# Nanobody replacements against a DUF4440 domain-containing protein

Target, a DUF4440 domain-containing protein from Alphaproteobacteria: MMDDGKVWSGEKRFWLEGSEAFDALMDDECLMVFPGMGVMPAMETRDALRHAPRWSSVDFADCKIARPDADTLVLAYKAEGHRDGDTPYRAYCSSTYRCHDHRWKLVQHQQTPLR

Starting nanobody, numbered sequentially along the chain: QVQLQESGGGLVMTGGSLRLSCAVSGRTLSVLAVAWFRQAPGKEREFVSGMYVLKGITYSADSVKDRFTISRDKTKNTVYLQMNSLKPEDTAVYYCAARDLFQGYDESDPDSYKYWGQGTQVTVSS

Structure prediction before any mutation:
């Protein structure tokens, strides 16, 4: 059972650590949906992000957690990500986690970018 | 260091065709979004056509989407712009631009693109 603080800290790892977090915390059957990238299975996501720049910082707002059952977490939030030399990236996001063998792994993530 | 080099520009008659190339070095093409912009004298750069290279998902300005096609060759680390049915108003310097995945999300805004080529002139005559 994760408390809310640990849940949000884990979500930020995907933004700040990039491929390291995906290797550690993403389920092998995870489905990702990114702006302009379509539907990306876990392996394709890991390969694409291995060479992507990391976010320097990220701010979360409008954070909500749903706990449909003991083994499922659903997150919804607004993210603002920053990289050196880039305009800020803003998106509404969702993530779903499942607990298997006492490990929480990401099984779904989607970003809806803001203009 | 990501570098972009355009080629394939030139003089062509109205109704003709050209293919522009953008060779990318310093980064695997598949981890980029690549776009073509153009700038006529005295005008701002305007978006032409772009691609999220990994999945080959394309997007084009309405004014060119029936005439211009963007494509890629991952083995040559190169993006192409096939320009058909060219018109005098297509005359411009054409620039290749690229951005990393998950940057600011406005495909048509030049400020969303981090890496730029030097440009190649396309001139469409009557």
């Amino acid at each position: 059972m994760m408390d809310d603080g640990k849940v949000w800290s884990g979500e930020k790892r995907f933004w700040l650590e990039g491929s390291e977090a995906f290797d550690a915390l993403m389920d092998d059957e995870c489905l990702m949906v990114f702006p302009g990238m379509g539907v990306m299975p876990a392996m394709e996501t890991r390969d694409a992000l291995r060479h992507a720049p990391r976010w320097s910082s990220v701010d979360f707002a409008d954070c909500k957690i749903a706990r449909p059952d003991a083994d499922t977490l659903v997150l919804a939030y607004k993210a603002e990500g920053h990289r050196d030399g880039d305009t800020p990236y803003r998106a509404y996001c969702s993530s779903t986690y499942r607990c298997h063998d006492h490990r929480w792994k990401l099984v779904q993530h989607q970003q809806t970018p803001l203009r | 260091q990501v570098q972009l080099q355009e080629s394939g520009g030139g003089l062509v008659m109205t109704g003709g065709s050209l293919r522009l190339s953008c060779a990318v070095s310093g980064r695997t093409l598949s981890v980029l979004a690549v776009a073509w912009f153009r700038q006529a004298p005295g005008k701002e750069r305007e978006f032409v056509s772009g691609m999220y290279v990994l999945k080959g998902i394309t997007y084009s300005a309405d004014s060119v989407k029936d005439r211009f096609t963007i494509s890629r060759d991952k083995t040559k680390n190169t993006v192409y712009l096939q320009m058909n049915s060219l018109k005098p108003e297509d005359t411009a310097v054409y620039y290749c631009a690229a951005r990393d995945l998950f940057q600011g999300y406005d495909e048509s805004d030049p400020d969303s693109y981090k890496y730029w080529g030097q440009g190649t002139q396309v001139t469409v005559s009557s």

All structures and binding effects described here are computed, not measured.

## Round 1: Y52D, I57Y and L101R

Together, these replacements underperform the starting design in silico by a wide margin. The binder's Tyr52 and Ile57 (CDR2) and Leu101 (CDR3) all originally touch target Met37, whereas the variant has no reliable pose. Placing charges beside methionine may be costly, but no replacement can be blamed individually.

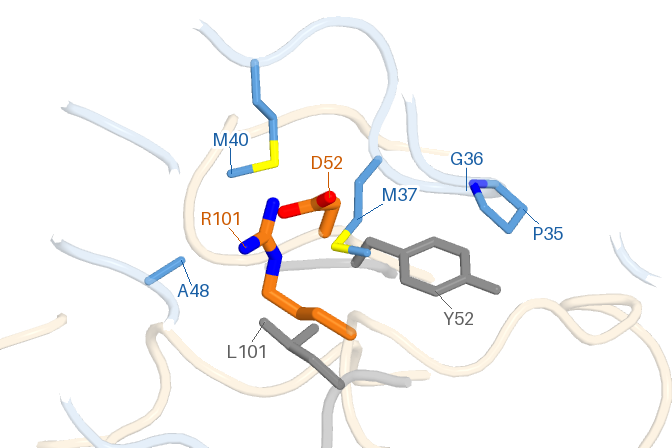
L101R and Y52D near target Gly36, Met37 and Met40, with old side chains gray, new ones orange and target residues blue. In every panel, a dashed line is a polar contact in that particular model; the text follows the consensus of the predictions, so the two can differ.

## Round 2: Q103Y

In silico, Q103Y performs about as well as the baseline and is not kept. In CDR3, Gln103 hydrogen-bonds to target Asp86, while tyrosine rests against that residue and bonds to the Thr87 backbone. The binder's Asp106 also loses its salt bridge to target Arg115, so gains and losses may cancel.

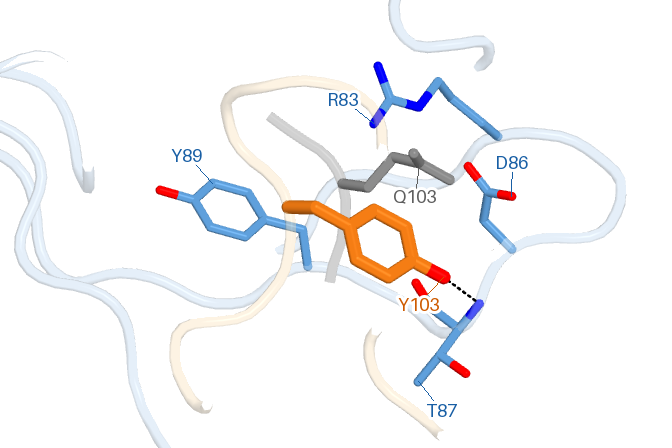
Q103Y with target Arg83, Asp86, Thr87 and Tyr89.

## Round 3: Y52L

Leucine at binder position 52 underperforms in silico. The original tyrosine lies against the target's Gly36–Met37 loop. Leucine is also hydrophobic, yet yields no dependable pose, leaving the cause unclear.

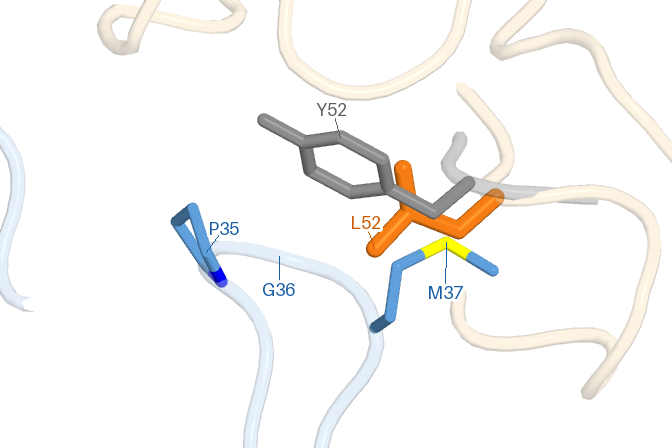
Y52L beside target Pro35, Gly36 and Met37.

## Round 4: V31T

This CDR1 replacement leaves computed performance essentially unchanged, and valine stays. The two side chains are similar in shape and both touch target His51, with no evident gain from threonine's hydroxyl.

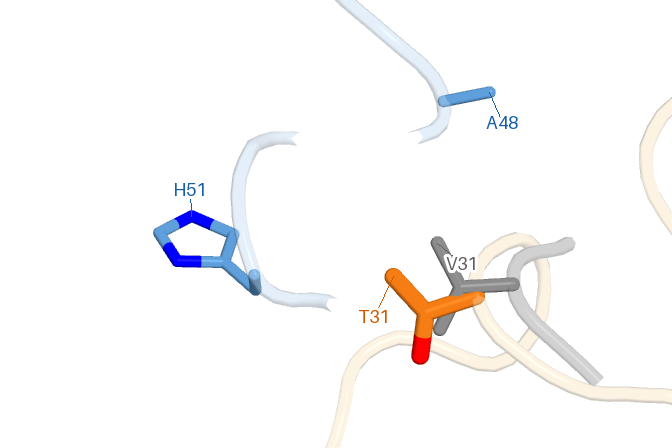
V31T near target Ala48 and His51.

## Round 5: Y52E

The glutamate variant underperforms the baseline in silico and cannot be placed with confidence. Target Gly36 and Met37, which Tyr52 contacts, offer no positive charge to compensate a carboxylate, a plausible source of the penalty.

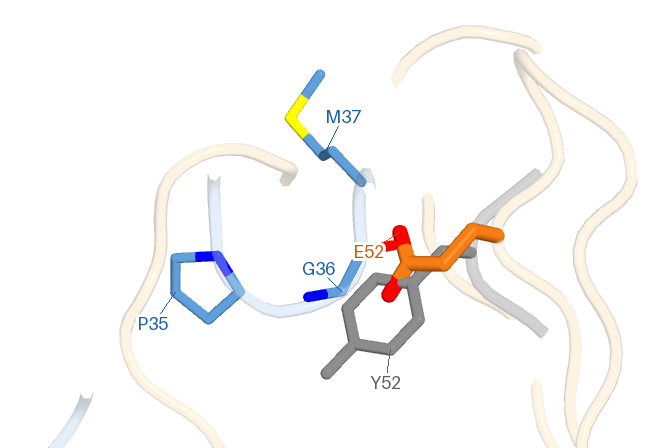
Y52E alongside target Pro35, Gly36 and Met37.

## Round 6: Y52W

With tryptophan at position 52, the binder underperforms in silico. No credible pose replaces the one in which tyrosine meets target Gly36 and Met37. The larger ring system may crowd this loop.

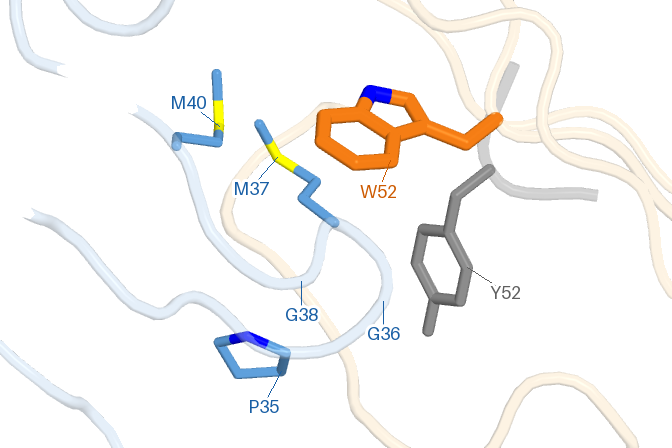
Y52W with target Pro35 through Gly38 and Met40.

## Round 7: D100G, L101I and Y105R

This CDR3 combination underperforms in silico. In the baseline, the binder's Asp100, Leu101 and Tyr105 touch target Pro53, Met37 and Arg115, respectively, but the variant's pose is uncertain. Glycine may loosen CDR3, and the new arginine may repel Arg115, although the effects cannot be separated.

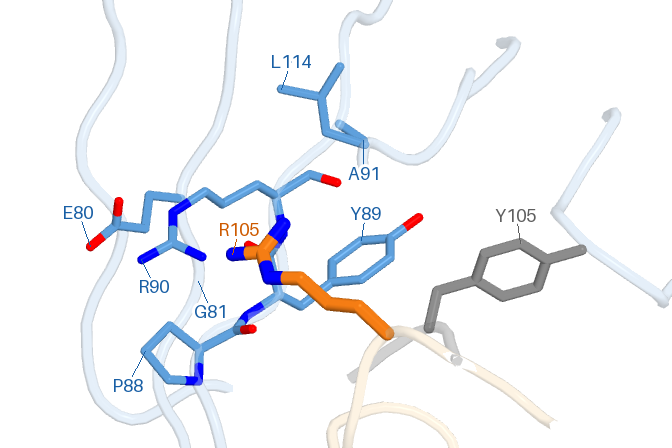
Y105R laid onto the earlier design's pose, near target Pro88, Tyr89, Arg90 and Leu114.

## Round 8: Y52V

Y52V outperforms the starting design in silico and becomes the baseline. Valine keeps the contact with target Met37 but gives up Gly36. Elsewhere, the binder's Gln103 switches its hydrogen bond from target Asp86 to Arg83, and its Tyr105 bonds to the target's Leu114 backbone. The benefit may therefore be indirect, arising from how CDR3 settles.

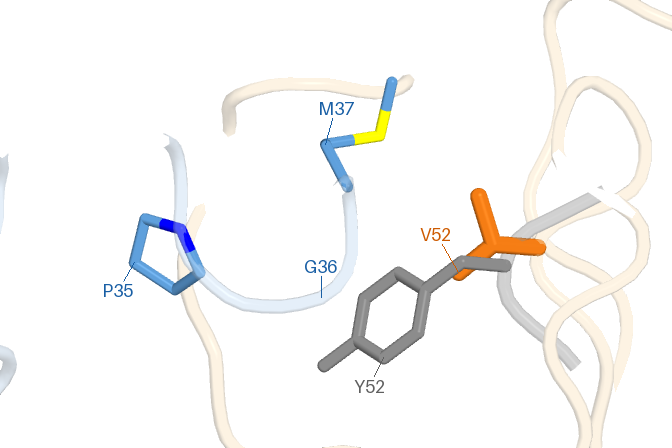
Y52V next to target Pro35, Gly36 and Met37.

## Round 9: L101A

Alanine roughly matches leucine in silico and is not adopted. It still reaches target Met37, suggesting that a long side chain is unnecessary. CDR1 gains contacts with target His51 and Ala52, perhaps offset by CDR3 losses at Arg83, Tyr89 and Leu114.

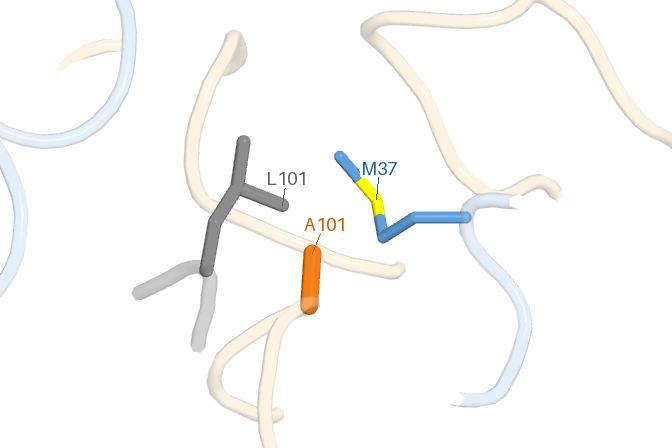
L101A and target Met37.

## Round 10: V52L, L54Y and L101A

The triple replacement outperforms the baseline in silico and is carried forward. In CDR2, Leu54 only grazes target Met37, Met40, Glu44 and Ala48. The larger Tyr54 lies against them all and hydrogen-bonds to Asp47 in the target helix. The binder's Leu52 and Ala101 maintain contact with Met37.

The pose shifts, and the backbones of Ala101 and Phe102 now bond to those of target Met37 and Gly36. The binder's Lys55 gains a bond to the Met37 backbone but loses its salt bridge to Glu44, while its Ile57 and Asp100 leave target Met37 and Pro53. Tyr54 is a plausible contributor, but the gain belongs to the combination. Leu52, unfavorable in round 3, evidently depends on its surroundings.

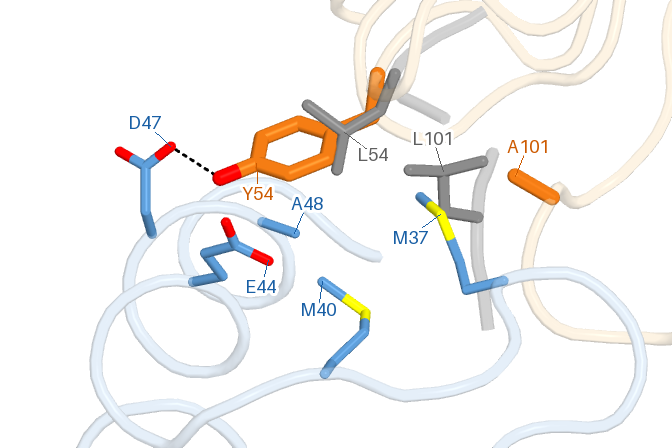
L54Y and L101A with target Met37, Met40, Glu44, Asp47 and Ala48.

## Round 11: F102Q

Glutamine at this CDR3 position severely underperforms in silico. Phe102 sits among target Phe34, Met37, Ala48 and Leu49, and the model finds no trustworthy pose without it. A polar amide is probably a poor substitute for a ring in this hydrophobic pocket.

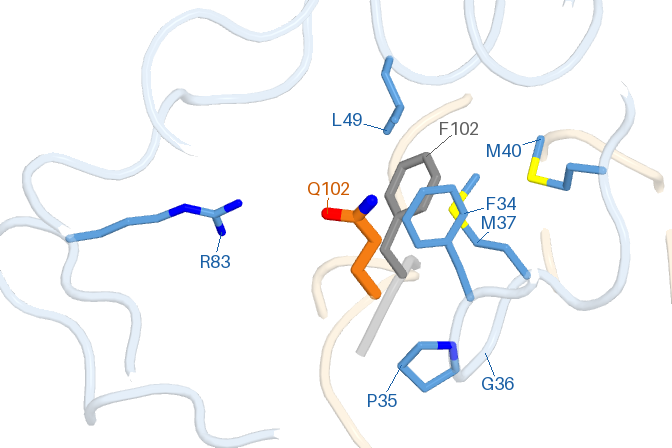
F102Q among target Phe34, Gly36, Met37 and Leu49.

## Round 12: Q103Y

Here Q103Y outperforms the baseline in silico and is retained. Gln103 touches only target Tyr89, whereas tyrosine also reaches Phe34, Trp55 and Gln111, a largely aromatic site suited to a ring. The binder's Gly104 gains a backbone bond to target Gly36, and its Tyr105 meets Pro113. The same replacement was neutral in round 2, so the intervening changes appear to have brought this site within reach.

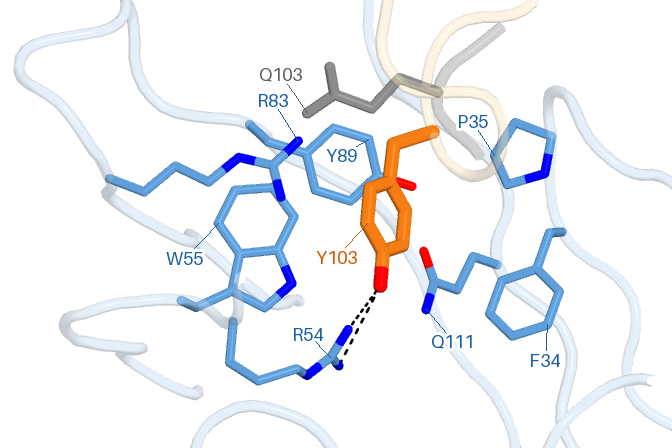
Q103Y with target Phe34, Trp55, Tyr89 and Gln111.

## Round 13: Y115V

Y115V makes little difference in silico, and tyrosine is kept. Neither side chain at this CDR3 position contacts the target consistently. Changes elsewhere may balance, with the binder gaining contacts at target Met40 and Ala48 while Tyr54 loses target Met37 and Lys114 loses target Asp86.

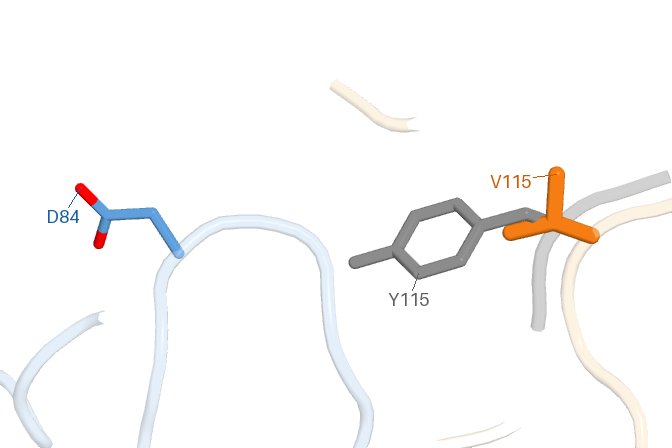
Y115V and target Asp84.

## Round 14: R27K, Y54R and Y103Q

In silico, this variant underperforms by a large margin. It alters the CDR1 arginine that touches target Pro53 and removes both Tyr54, which bonds to target Asp47, and Tyr103, which occupies the aromatic site. No convincing pose remains. Losing the rings seems more consequential than exchanging arginine for lysine, but that is not tested separately.

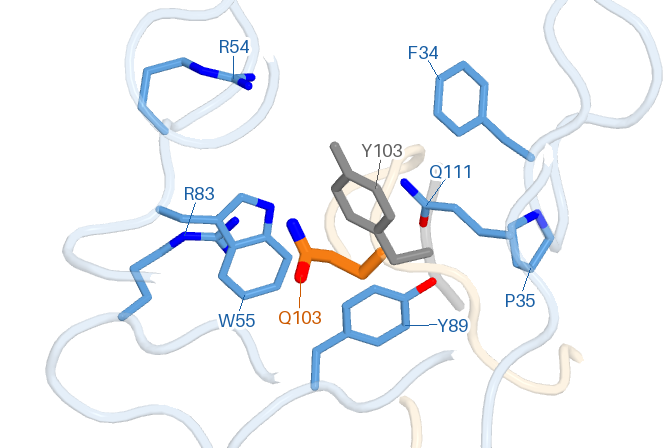
Y103Q near target Phe34, Trp55, Tyr89 and Gln111.

## Round 15: L52T

Threonine underperforms leucine in silico, so Leu52 remains. The shorter, more polar side chain hardly reaches target Met37, and the binder's Lys55 also loses its packing there. In this pose, nonpolar contact with the methionine appears to matter.

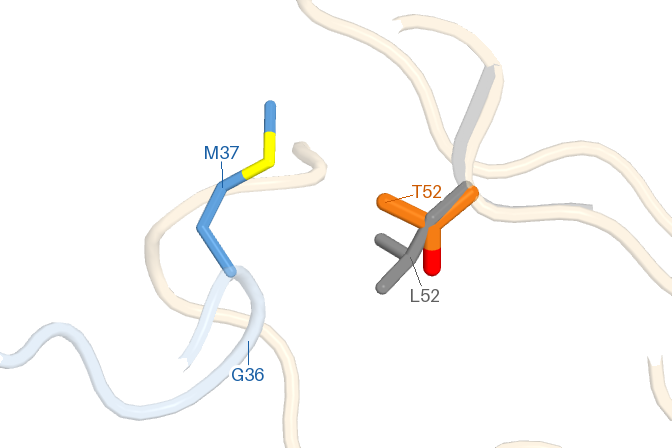
L52T beside target Gly36 and Met37.

## Round 16: V31T

On the current baseline, V31T outperforms valine in silico and is adopted. Val31 touches target Ala52, while threonine reaches His51 as well. This added loop contact, which valine already had in round 4, may explain the different outcomes.

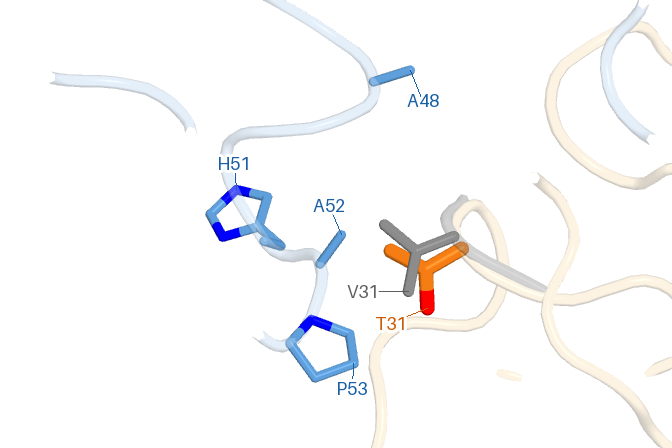
V31T with target Ala48, His51, Ala52 and Pro53.

## Round 17: F102Q

The binder again underperforms sharply in silico with glutamine at position 102. Removing the ring that contacts target Phe34, Met37, Ala48 and Leu49 leaves no reliable pose. The additions of Tyr103 and Thr31 apparently cannot compensate.

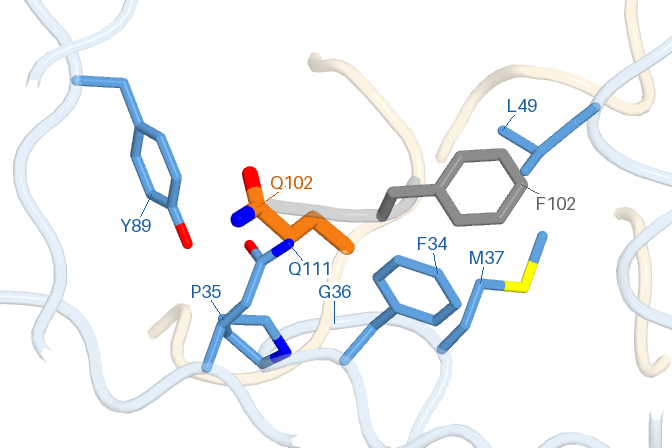
F102Q laid onto the earlier design's pose, near target Phe34, Met37, Leu49 and Tyr89.

## Final design

The best design comes from round 16 and carries V31T, Y52L, L54Y, L101A and Q103Y. It far outperforms the starting nanobody in silico, with a confidently predicted interface.

Final sequence: QVQLQESGGGLVMTGGSLRLSCAVSGRTLSTLAVAWFRQAPGKEREFVSGMLVYKGITYSADSVKDRFTISRDKTKNTVYLQMNSLKPEDTAVYYCAARDAFYGYDESDPDSYKYWGQGTQVTVSS

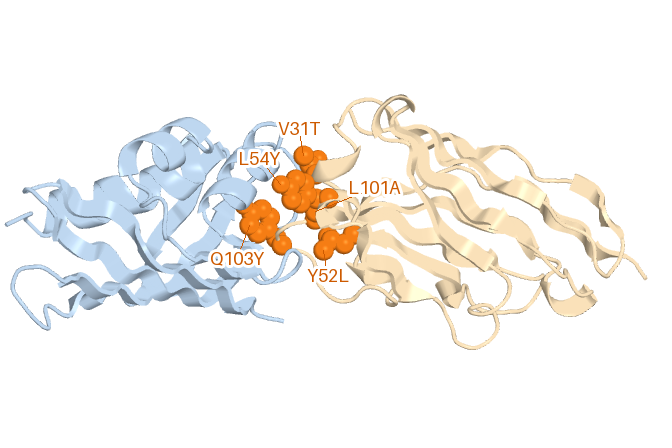
The final complex, with the target pale blue, the binder pale orange and side chains that differ from the start as orange spheres.

## What the predictions favor

The predictions favor a binder that surrounds the target's Gly36–Met37 loop, with backbone hydrogen bonds from binder residues 101, 102 and 104 and further bonds from Lys55. Aromatic side chains carry much of the interface: Phe102 in the hydrophobic pocket, Tyr103 against target Phe34, Trp55 and Tyr89, and Tyr54 along the helix, bonded to Asp47.

Binder position 52 suits a modest aliphatic residue against target Met37, valine in the early design or leucine alongside Tyr54 and Ala101. Alanine suffices at 101, and threonine at 31 fits the target's His51–Ala52 loop. The binder's Asp100 and Lys114 form salt bridges to target Arg83 and Asp86, though neither is tested alone.

The predictions disfavor glutamine at 102, acidic residues, threonine or tryptophan at 52, and the combination that removes the tyrosines at 54 and 103. Preferences at 31, 52 and 103 depend on the rest of the binder, so they should not be assumed to transfer to another pose.